# An antibody Fv against an IDEAL domain protein

The antibody covers a largely helical surface on an IDEAL domain-containing protein from Bacillaceae. Aromatic and aliphatic side chains line the helices, and a polar loop lies beside them. Each effect reported here, like each structure, is computed rather than measured.

Target sequence: MKIKNAGILGKEFFLSYFNLIQASRQTDIDEAKELLFDKFFRNDKELRDTESYQNFLTAYEELKEKQTNDK

Starting Fv: VH: EVQLQQSGPELVKPGASVKISCKASGYSFLLSLYNWVKQSHGKSLEWIGDIFVFLDLISYNQKFKARATLTVDKSSSTAYMELRSLTSEDSAVYYCVKINFFNPNGELDEVWGTGTTVTVSS VL: DIVMTQSPASLAVSLGQRATISCRASKSIVSSGNPTVHWYQQKPGQPPKLLIYLVSNLASGVPVRFSGSGSGTDFTLNIHPVEEEDVATYYCQHGSKDDVTFGSGTKLEIK

Predicted structure:
Amino acid sequence: MKIKNAGILGKEFFLSYFNLIQASRQTDIDEAKELLFDKFFRNDKELRDTESYQNFLTAYEELKEKQTNDK
Amino acid sequence: EVQLQQSGPELVKPGASVKISCKASGYSFLLSLYNWVKQSHGKSLEWIGDIFVFLDLISYNQKFKARATLTVDKSSSTAYMELRSLTSEDSAVYYCVKINFFNPNGELDEVWGTGTTVTVSS
Amino acid sequence: DIVMTQSPASLAVSLGQRATISCRASKSIVSSGNPTVHWYQQKPGQPPKLLIYLVSNLASGVPVRFSGSGSGTDFTLNIHPVEEEDVATYYCQHGSKDDVTFGSGTKLEIK
Repeated sequence: MKIKNAGILGKEFFLSYFNLIQASRQTDIDEAKELLFDKFFRNDKELRDTESYQNFLTAYEELKEKQTNDK
Repeated sequence: EVQLQQSGPELVKPGASVKISCKASGYSFLLSLYNWVKQSHGKSLEWIGDIFVFLDLISYNQKFKARATLTVDKSSSTAYMELRSLTSEDSAVYYCVKINFFNPNGELDEVWGTGTTVTVSS
Repeated sequence: DIVMTQSPASLAVSLGQRATISCRASKSIVSSGNPTVHWYQQKPGQPPKLLIYLVSNLASGVPVRFSGSGSGTDFTLNIHPVEEEDVATYYCQHGSKDDVTFGSGTKLEIK
């Protein structure tokens, strides 16, 4: 498990946060994605680097596919 | 694996405020949601509100919104709940609850605090 | 604003038998994922402990004799076989987008 200091957030960080939002609130995965985007990327330039954003998208796609396949 | 130590019991007068602390030990403070829950006389459970620590996203039960304030101190890994304008109906045990998914198995990890008894005496 | 109505209020079950506890939501809980319905156990003098999350997932360390199911408005906690250590009060809980609500509790006793 890695919580990276400054600059780059890993896929495991985003997976944890997606799961946390969905387990604690009645939201679908796309609502959770928008919430995380608004908090991490829309208004925080330090978190808008391309690698962290790619890790965020990868986490989203992985969870979306898993939830679709499990249904 | 993570223990949540809450501040000790409070005996206060009506109209006063109380600020309860909840200190986590362990690595996952930023990845956690902290809930605050009231339990009157060991009966019903009532949600006060919660805070997503890293997001700084706070939600309140509408019943408590005017009187409750949730905060965190990231440097000390401590969550706080302040409740103002206390009445006798606020006498209860107050729990903090730490929730995250940060573990090797990707499973929900939930830890309850030891509880803080608040007694409001007239 | 979903109310979780829990039944029965108390339940007495023989050792080794099945205990069934119901929680009914005032509105259908509709989601593309699992409904945010969780179950808790509280023994006297202790904080609640999570048993089941998202309807049917066992929390870490919870024995497989606990199980959860349900959809829509109706959710169920089953304990089979019932053991002496299961004497406690059980609560369901639902987390909506802006609120978290608990059922009123079911006390389980051994008869």

Numbering runs sequentially along each chain and follows no antibody scheme. At the start, the heavy-chain loops rest on target F13, Y17, L20, I21 and F40, while the light-chain loops meet target A23, R25 and Q26. Salt bridges join heavy-chain D50 to target R25 and light-chain K97 to target E31. Each trial is built on, and compared with, the working design, meaning the best so far.

1. Heavy-chain P104->I and light-chain T36->Q, evaluated together, badly hurt predicted binding. P104, in CDR-H3, has no stable contact, whereas T36, in CDR-L1, lies against target A23, R25 and Q26 and hydrogen-bonds to Q26. A longer glutamine may not fit there, but the variant cannot be placed reliably, so the cause is uncertain. Neither mutation is kept.

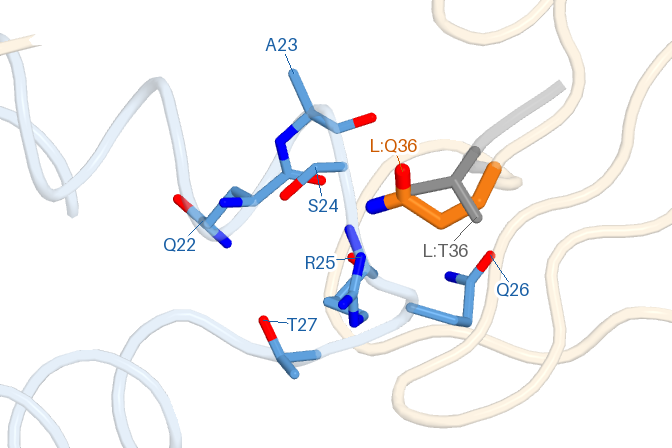
Light-chain T36->Q is overlaid on the earlier pose, with the old side chain gray, the new one orange and target Q22 to T27 blue. Here and below, any dashes link polar atoms that lie close in one sampled model; a bond that most other predictions lack is treated as absent in the text.

2. For heavy-chain F54->Y and L55->T, in CDR-H2, the predicted consequence is a loss of binding. Tyrosine still touches target F13, Y17 and F40 but loses the backbone hydrogen bond to Y17. Threonine keeps leucine's neighbors, target Y17, K39 and F40, and adds hydrogen bonds to Y17. These may not repay the cost of stripping water from two hydroxyls in an oily patch. The pair is dropped.

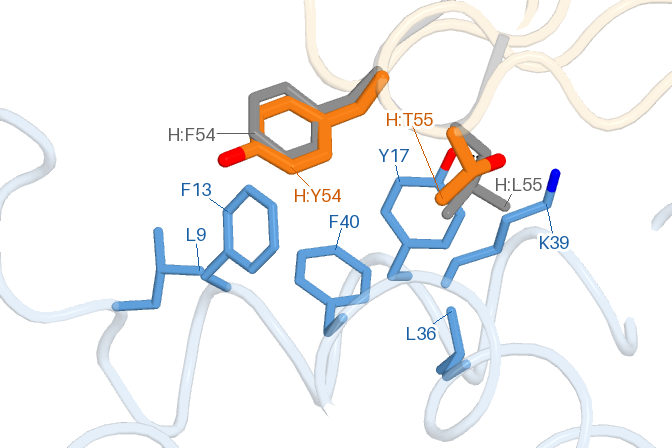
Heavy-chain F54->Y and L55->T are shown with target F13, Y17, K39 and F40.

3. Modelling heavy-chain L55->I and P104->E places the variant about level with the working design, which stands. Isoleucine covers target Y17, K39 and F40 as leucine does, suggesting that either aliphatic shape serves. Glutamate, like the proline before it, finds no lasting partner.

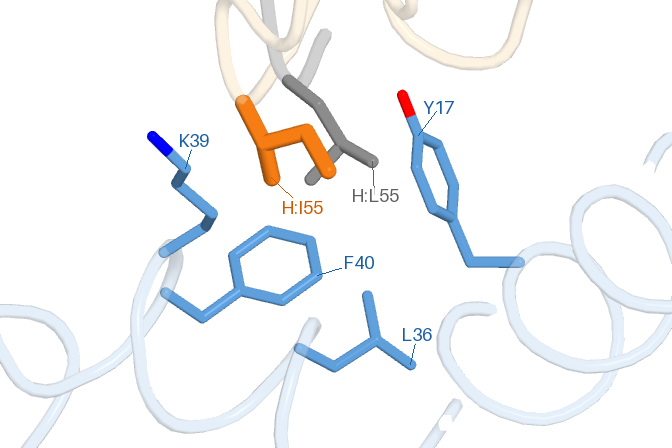
Heavy-chain L55->I is shown beside target Y17, L36, K39 and F40.

4. Heavy-chain F102->M and P104->M, in CDR-H3, hurt predicted binding and are discarded. F102 only grazes target S16, and neither methionine settles against the target. Elsewhere, light-chain I29 and S31 lose their contacts with target Q26, so the cost may come indirectly from a shift in the Fv's seating.

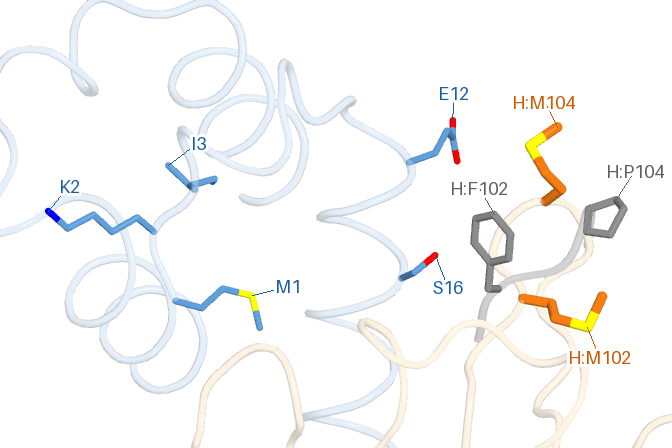
Heavy-chain F102->M and P104->M appear with target M1, I3, E12 and S16.

5. For heavy-chain L31->T and L33->I, in CDR-H1, the computed result is a gain in binding. Each keeps its partner, target F13 and L20 respectively. Nearby, heavy-chain L30 and F54 reach target M1, and F54 adds target L36, although a few other contacts lapse, including its hydrogen bond to target Y17. The beta-branched side chains may reseat the loops on the hydrophobic surface, but neither can be credited alone. Both enter the working design.

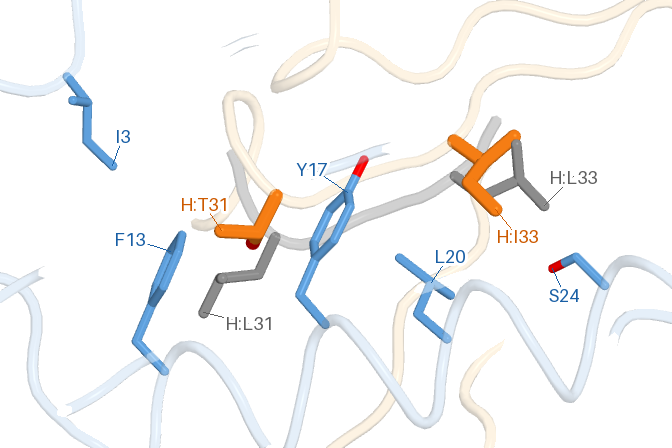
Heavy-chain L31->T and L33->I are drawn with target F13, Y17 and L20.

6. Heavy-chain F52->N with light-chain H94->N is predicted to fall far below the working design, and is rejected. F52, in CDR-H2, presses on target I21 and R25, while H94, in CDR-L3, rests against target Q26. Replacing both rings with small amides probably removes needed packing, though no dependable model of the complex emerges to apportion the damage.

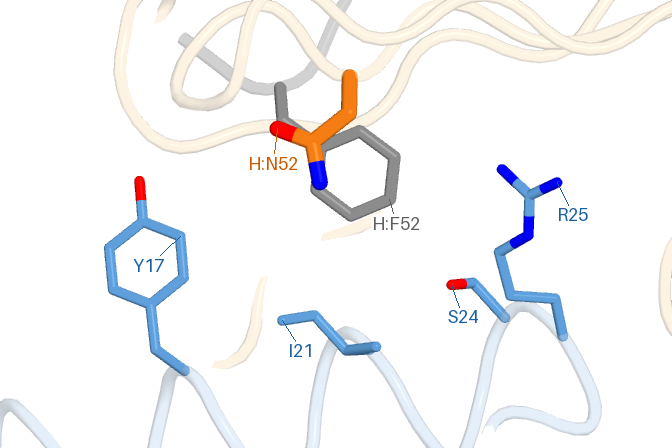
Heavy-chain F52->N is shown near target Y17, I21, S24 and R25.

7. Heavy-chain N100->D and light-chain S96->G neither help nor hurt predicted binding appreciably. Before and after, the first position, in CDR-H3, merely brushes target L20, and the second, in CDR-L3, skims target S24 to Q26. Such marginal contact may explain the tolerance. Heavy-chain F102 gains packing against target F13, S16 and Y17 without evident benefit, and the working design stands.

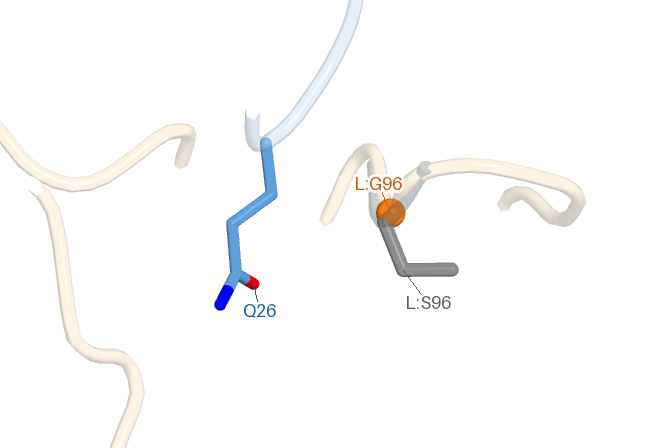
Light-chain S96->G is drawn beside target Q26.

8. Heavy-chain I33->L, a reversion, and heavy-chain I99->F bring a predicted loss. Leucine still meets target L20, but phenylalanine in CDR-H3 hardly reaches it, where isoleucine sat against it. Heavy-chain F54 also loses target L36, a contact acquired in trial 5. Either the reversion or the ring's different shape could be responsible, and both isoleucines stay.

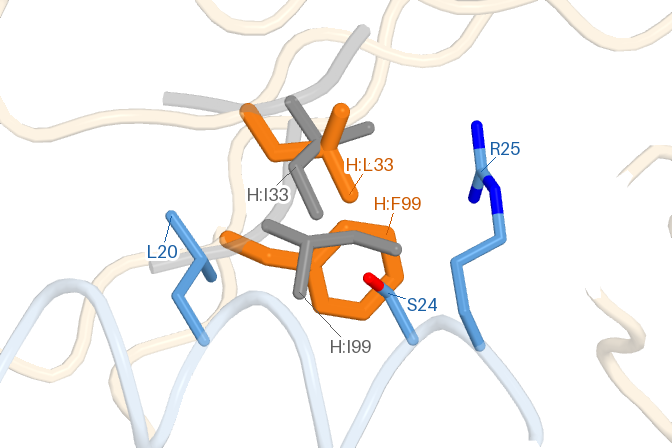
Heavy-chain I33->L and I99->F appear with target L20, S24 and R25.

9. Modelling puts heavy-chain F54->M and I99->Y roughly level with the working design, and they are not adopted. Methionine gives up target M1, L9 and L36 but holds F13, Y17 and F40 and adds a backbone hydrogen bond to K39. A flexible nonpolar chain thus seems able to replace the ring. Heavy-chain Y99 scarcely touches target L20, which suggests that this contact is dispensable and casts some suspicion on the reversion in trial 8.

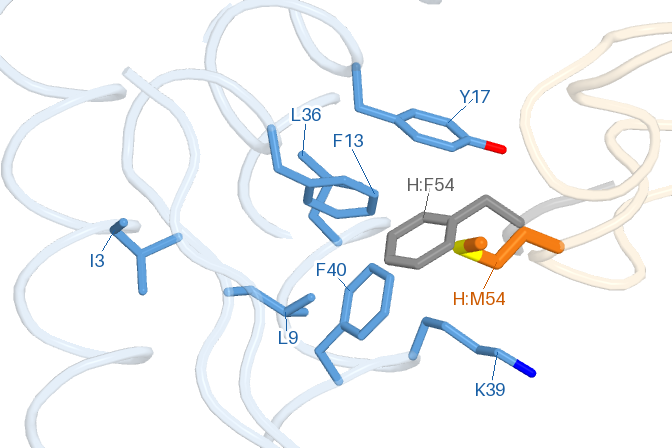
Heavy-chain F54->M is shown among target F13, Y17, K39 and F40.

10. Heavy-chain L55->H and N100->D greatly impair predicted binding and are dropped. L55 lies against target Y17, L36 and K39, while N100 only skims L20; the variant has no trustworthy bound arrangement. Because N100->D is tolerated in trial 7, histidine is the likelier cause, perhaps because its polar ring suits this nonpolar site poorly.

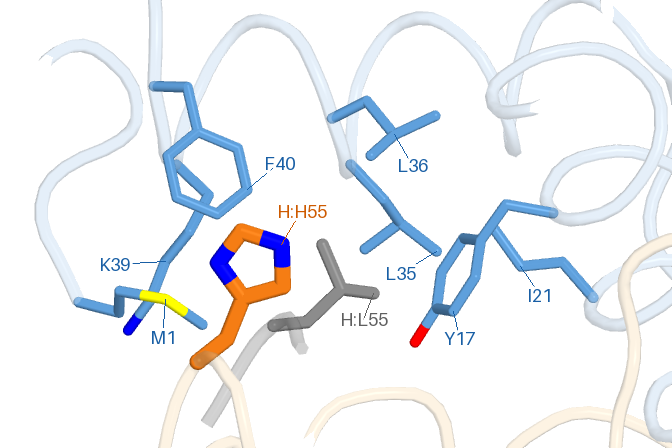
Heavy-chain L55->H is overlaid on the earlier pose near target Y17, L36, K39 and F40.

11. For heavy-chain F54->M and N103->Y, the prediction is essentially no difference in binding. Methionine again holds target F13, Y17 and F40, this time with M1, while losing L9 and L36. In CDR-H3, tyrosine retains asparagine's contacts with target L15 and S16, adding E12 and a backbone hydrogen bond to S16. The extra contacts bring no net advantage, and the working design is unchanged.

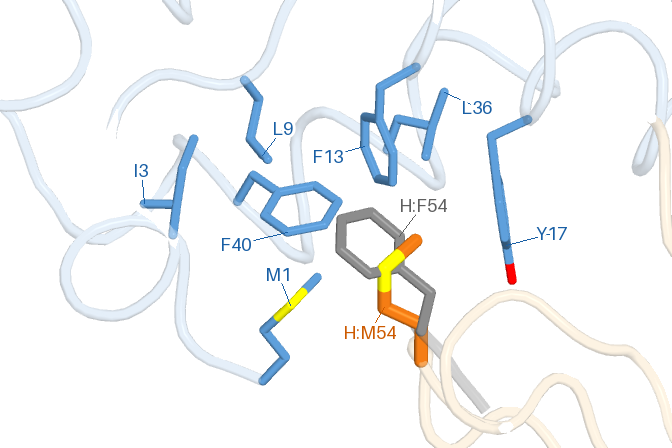
Heavy-chain F54->M is drawn with target M1, F13, Y17 and F40.

12. Computation ranks heavy-chain F54->N with light-chain S96->N far below the working design, so neither is kept. F54 spans target M1, L9, F13, Y17, L36 and F40, whereas S96 only brushes the target loop and has already accepted glycine. The variant's contacts cannot be assigned with confidence, but the likely fault is a small polar amide facing that hydrophobic cluster.

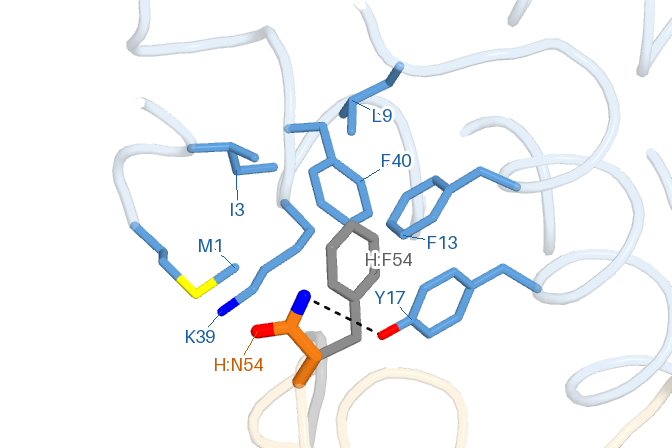
Heavy-chain F54->N appears with target L9, F13, Y17 and F40.

13. Light-chain P35->I and D98->T help predicted binding, and both join the working design. In CDR-L1, isoleucine loses proline's faint contact with target Q26; in CDR-L3, threonine grazes target R25 as aspartate did. These local contacts do not explain the gain. Farther away, heavy-chain P104 now meets target E12 and L15 and makes a backbone hydrogen bond to N19, while light-chain I29 and T36 ease off target Q26, suggesting a small repositioning.

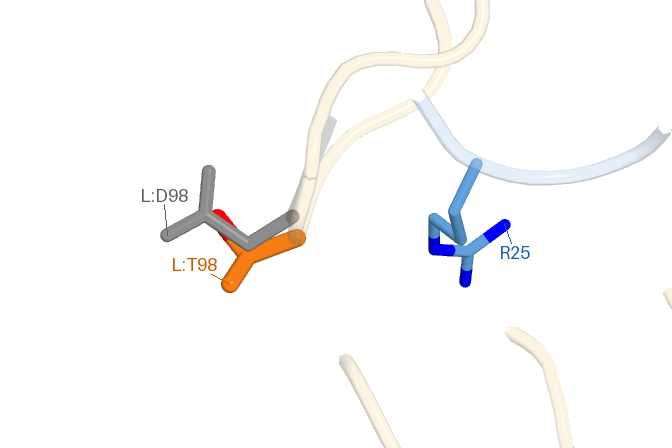
Light-chain D98->T is shown beside target R25.

14. Heavy-chain F54->Y and light-chain I29->L produce a large predicted loss and are set aside. Tyrosine keeps target F13, Y17 and F40 but loses I3, L9 and L36, and the salt bridge now linking heavy-chain D56 to target K39 breaks. In CDR-L1, leucine forfeits only a glancing contact with target Q26. Together with trial 2, this points to the tyrosine hydroxyl, although neither trial isolates it.

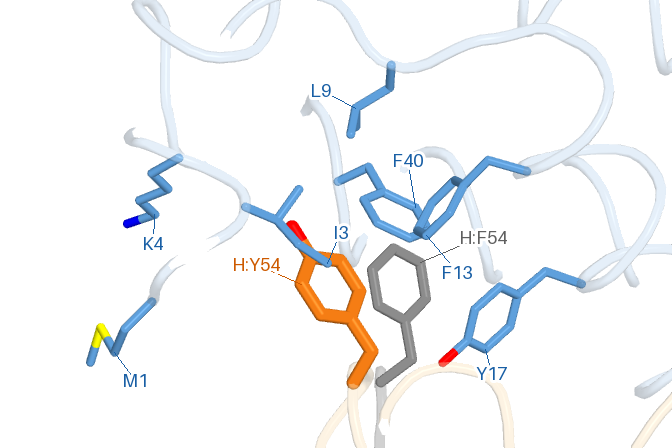
Heavy-chain F54->Y is drawn among target I3, L9, F13, Y17 and F40.

15. Heavy-chain N103->L and light-chain N34->K are modelled as about equal to the working design, which is retained. Leucine trades a backbone hydrogen bond to target S16 for packing against L15 and S16. Lysine, in CDR-L1, leans on target Q22, which asparagine hardly reached. These additions may be offset by heavy-chain P104 leaving target E12 and L15, or all these contacts may matter little.

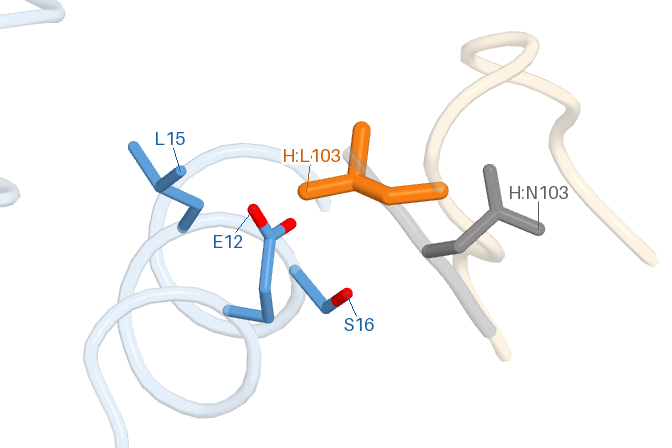
Heavy-chain N103->L appears with target E12, L15 and S16.

16. Heavy-chain F101->Y and light-chain V37->L leave predicted binding much the same and are not carried forward. Either ring in CDR-H3 lies on target N19 and L20, so a hydroxyl apparently has room here. Neither CDR-L1 side chain engages the target. Heavy-chain P104 loses its contacts with target E12, L15 and N19 at no clear cost, so they are doubtful as the sole explanation of trial 13.

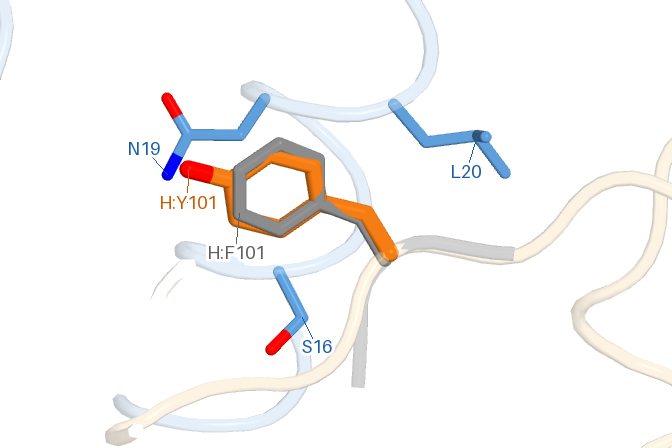
Heavy-chain F101->Y is shown with target S16, N19 and L20.

The best design is that of trial 13, carrying heavy-chain L31->T and L33->I and light-chain P35->I and D98->T. It is predicted to bind better than the starting Fv, and its interface is modelled with moderate confidence.

Final Fv: VH: EVQLQQSGPELVKPGASVKISCKASGYSFLTSIYNWVKQSHGKSLEWIGDIFVFLDLISYNQKFKARATLTVDKSSSTAYMELRSLTSEDSAVYYCVKINFFNPNGELDEVWGTGTTVTVSS VL: DIVMTQSPASLAVSLGQRATISCRASKSIVSSGNITVHWYQQKPGQPPKLLIYLVSNLASGVPVRFSGSGSGTDFTLNIHPVEEEDVATYYCQHGSKTDVTFGSGTKLEIK

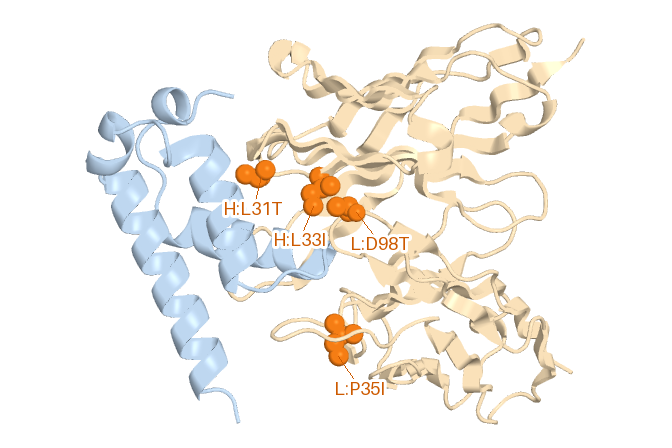
The whole final complex shows the target in pale blue, the Fv in pale orange and the side chains that differ from the start as orange spheres.

Against this target, the predictions favor a hydrophobic CDR-H2. Heavy-chain position 54 does best with phenylalanine or methionine against target F13, Y17 and F40, and position 55 with leucine or isoleucine against target Y17 and K39. Heavy-chain F52 covers target I21 and R25, while phenylalanine or tyrosine at heavy-chain 101 covers target N19 and L20. Heavy-chain T31 and I33 are favored as a pair, as are light-chain I35 and T98, whose benefit seems indirect.

The target's polar loop is held by light-chain T36 and H94, by CDR-L3 backbone hydrogen bonds to R25 and Q26, and by the salt bridge from heavy-chain D50, though none of these is tested alone. Heavy-chain positions 100 and 103 accept the substitutions tried without apparent reward. Because the mutations come in pairs, blame is inferred, but the predictions argue against a longer side chain at light-chain 36, against replacing both rings at heavy-chain 52 and light-chain 94, and most consistently against polar groups, even a tyrosine hydroxyl, at heavy-chain 54 and 55.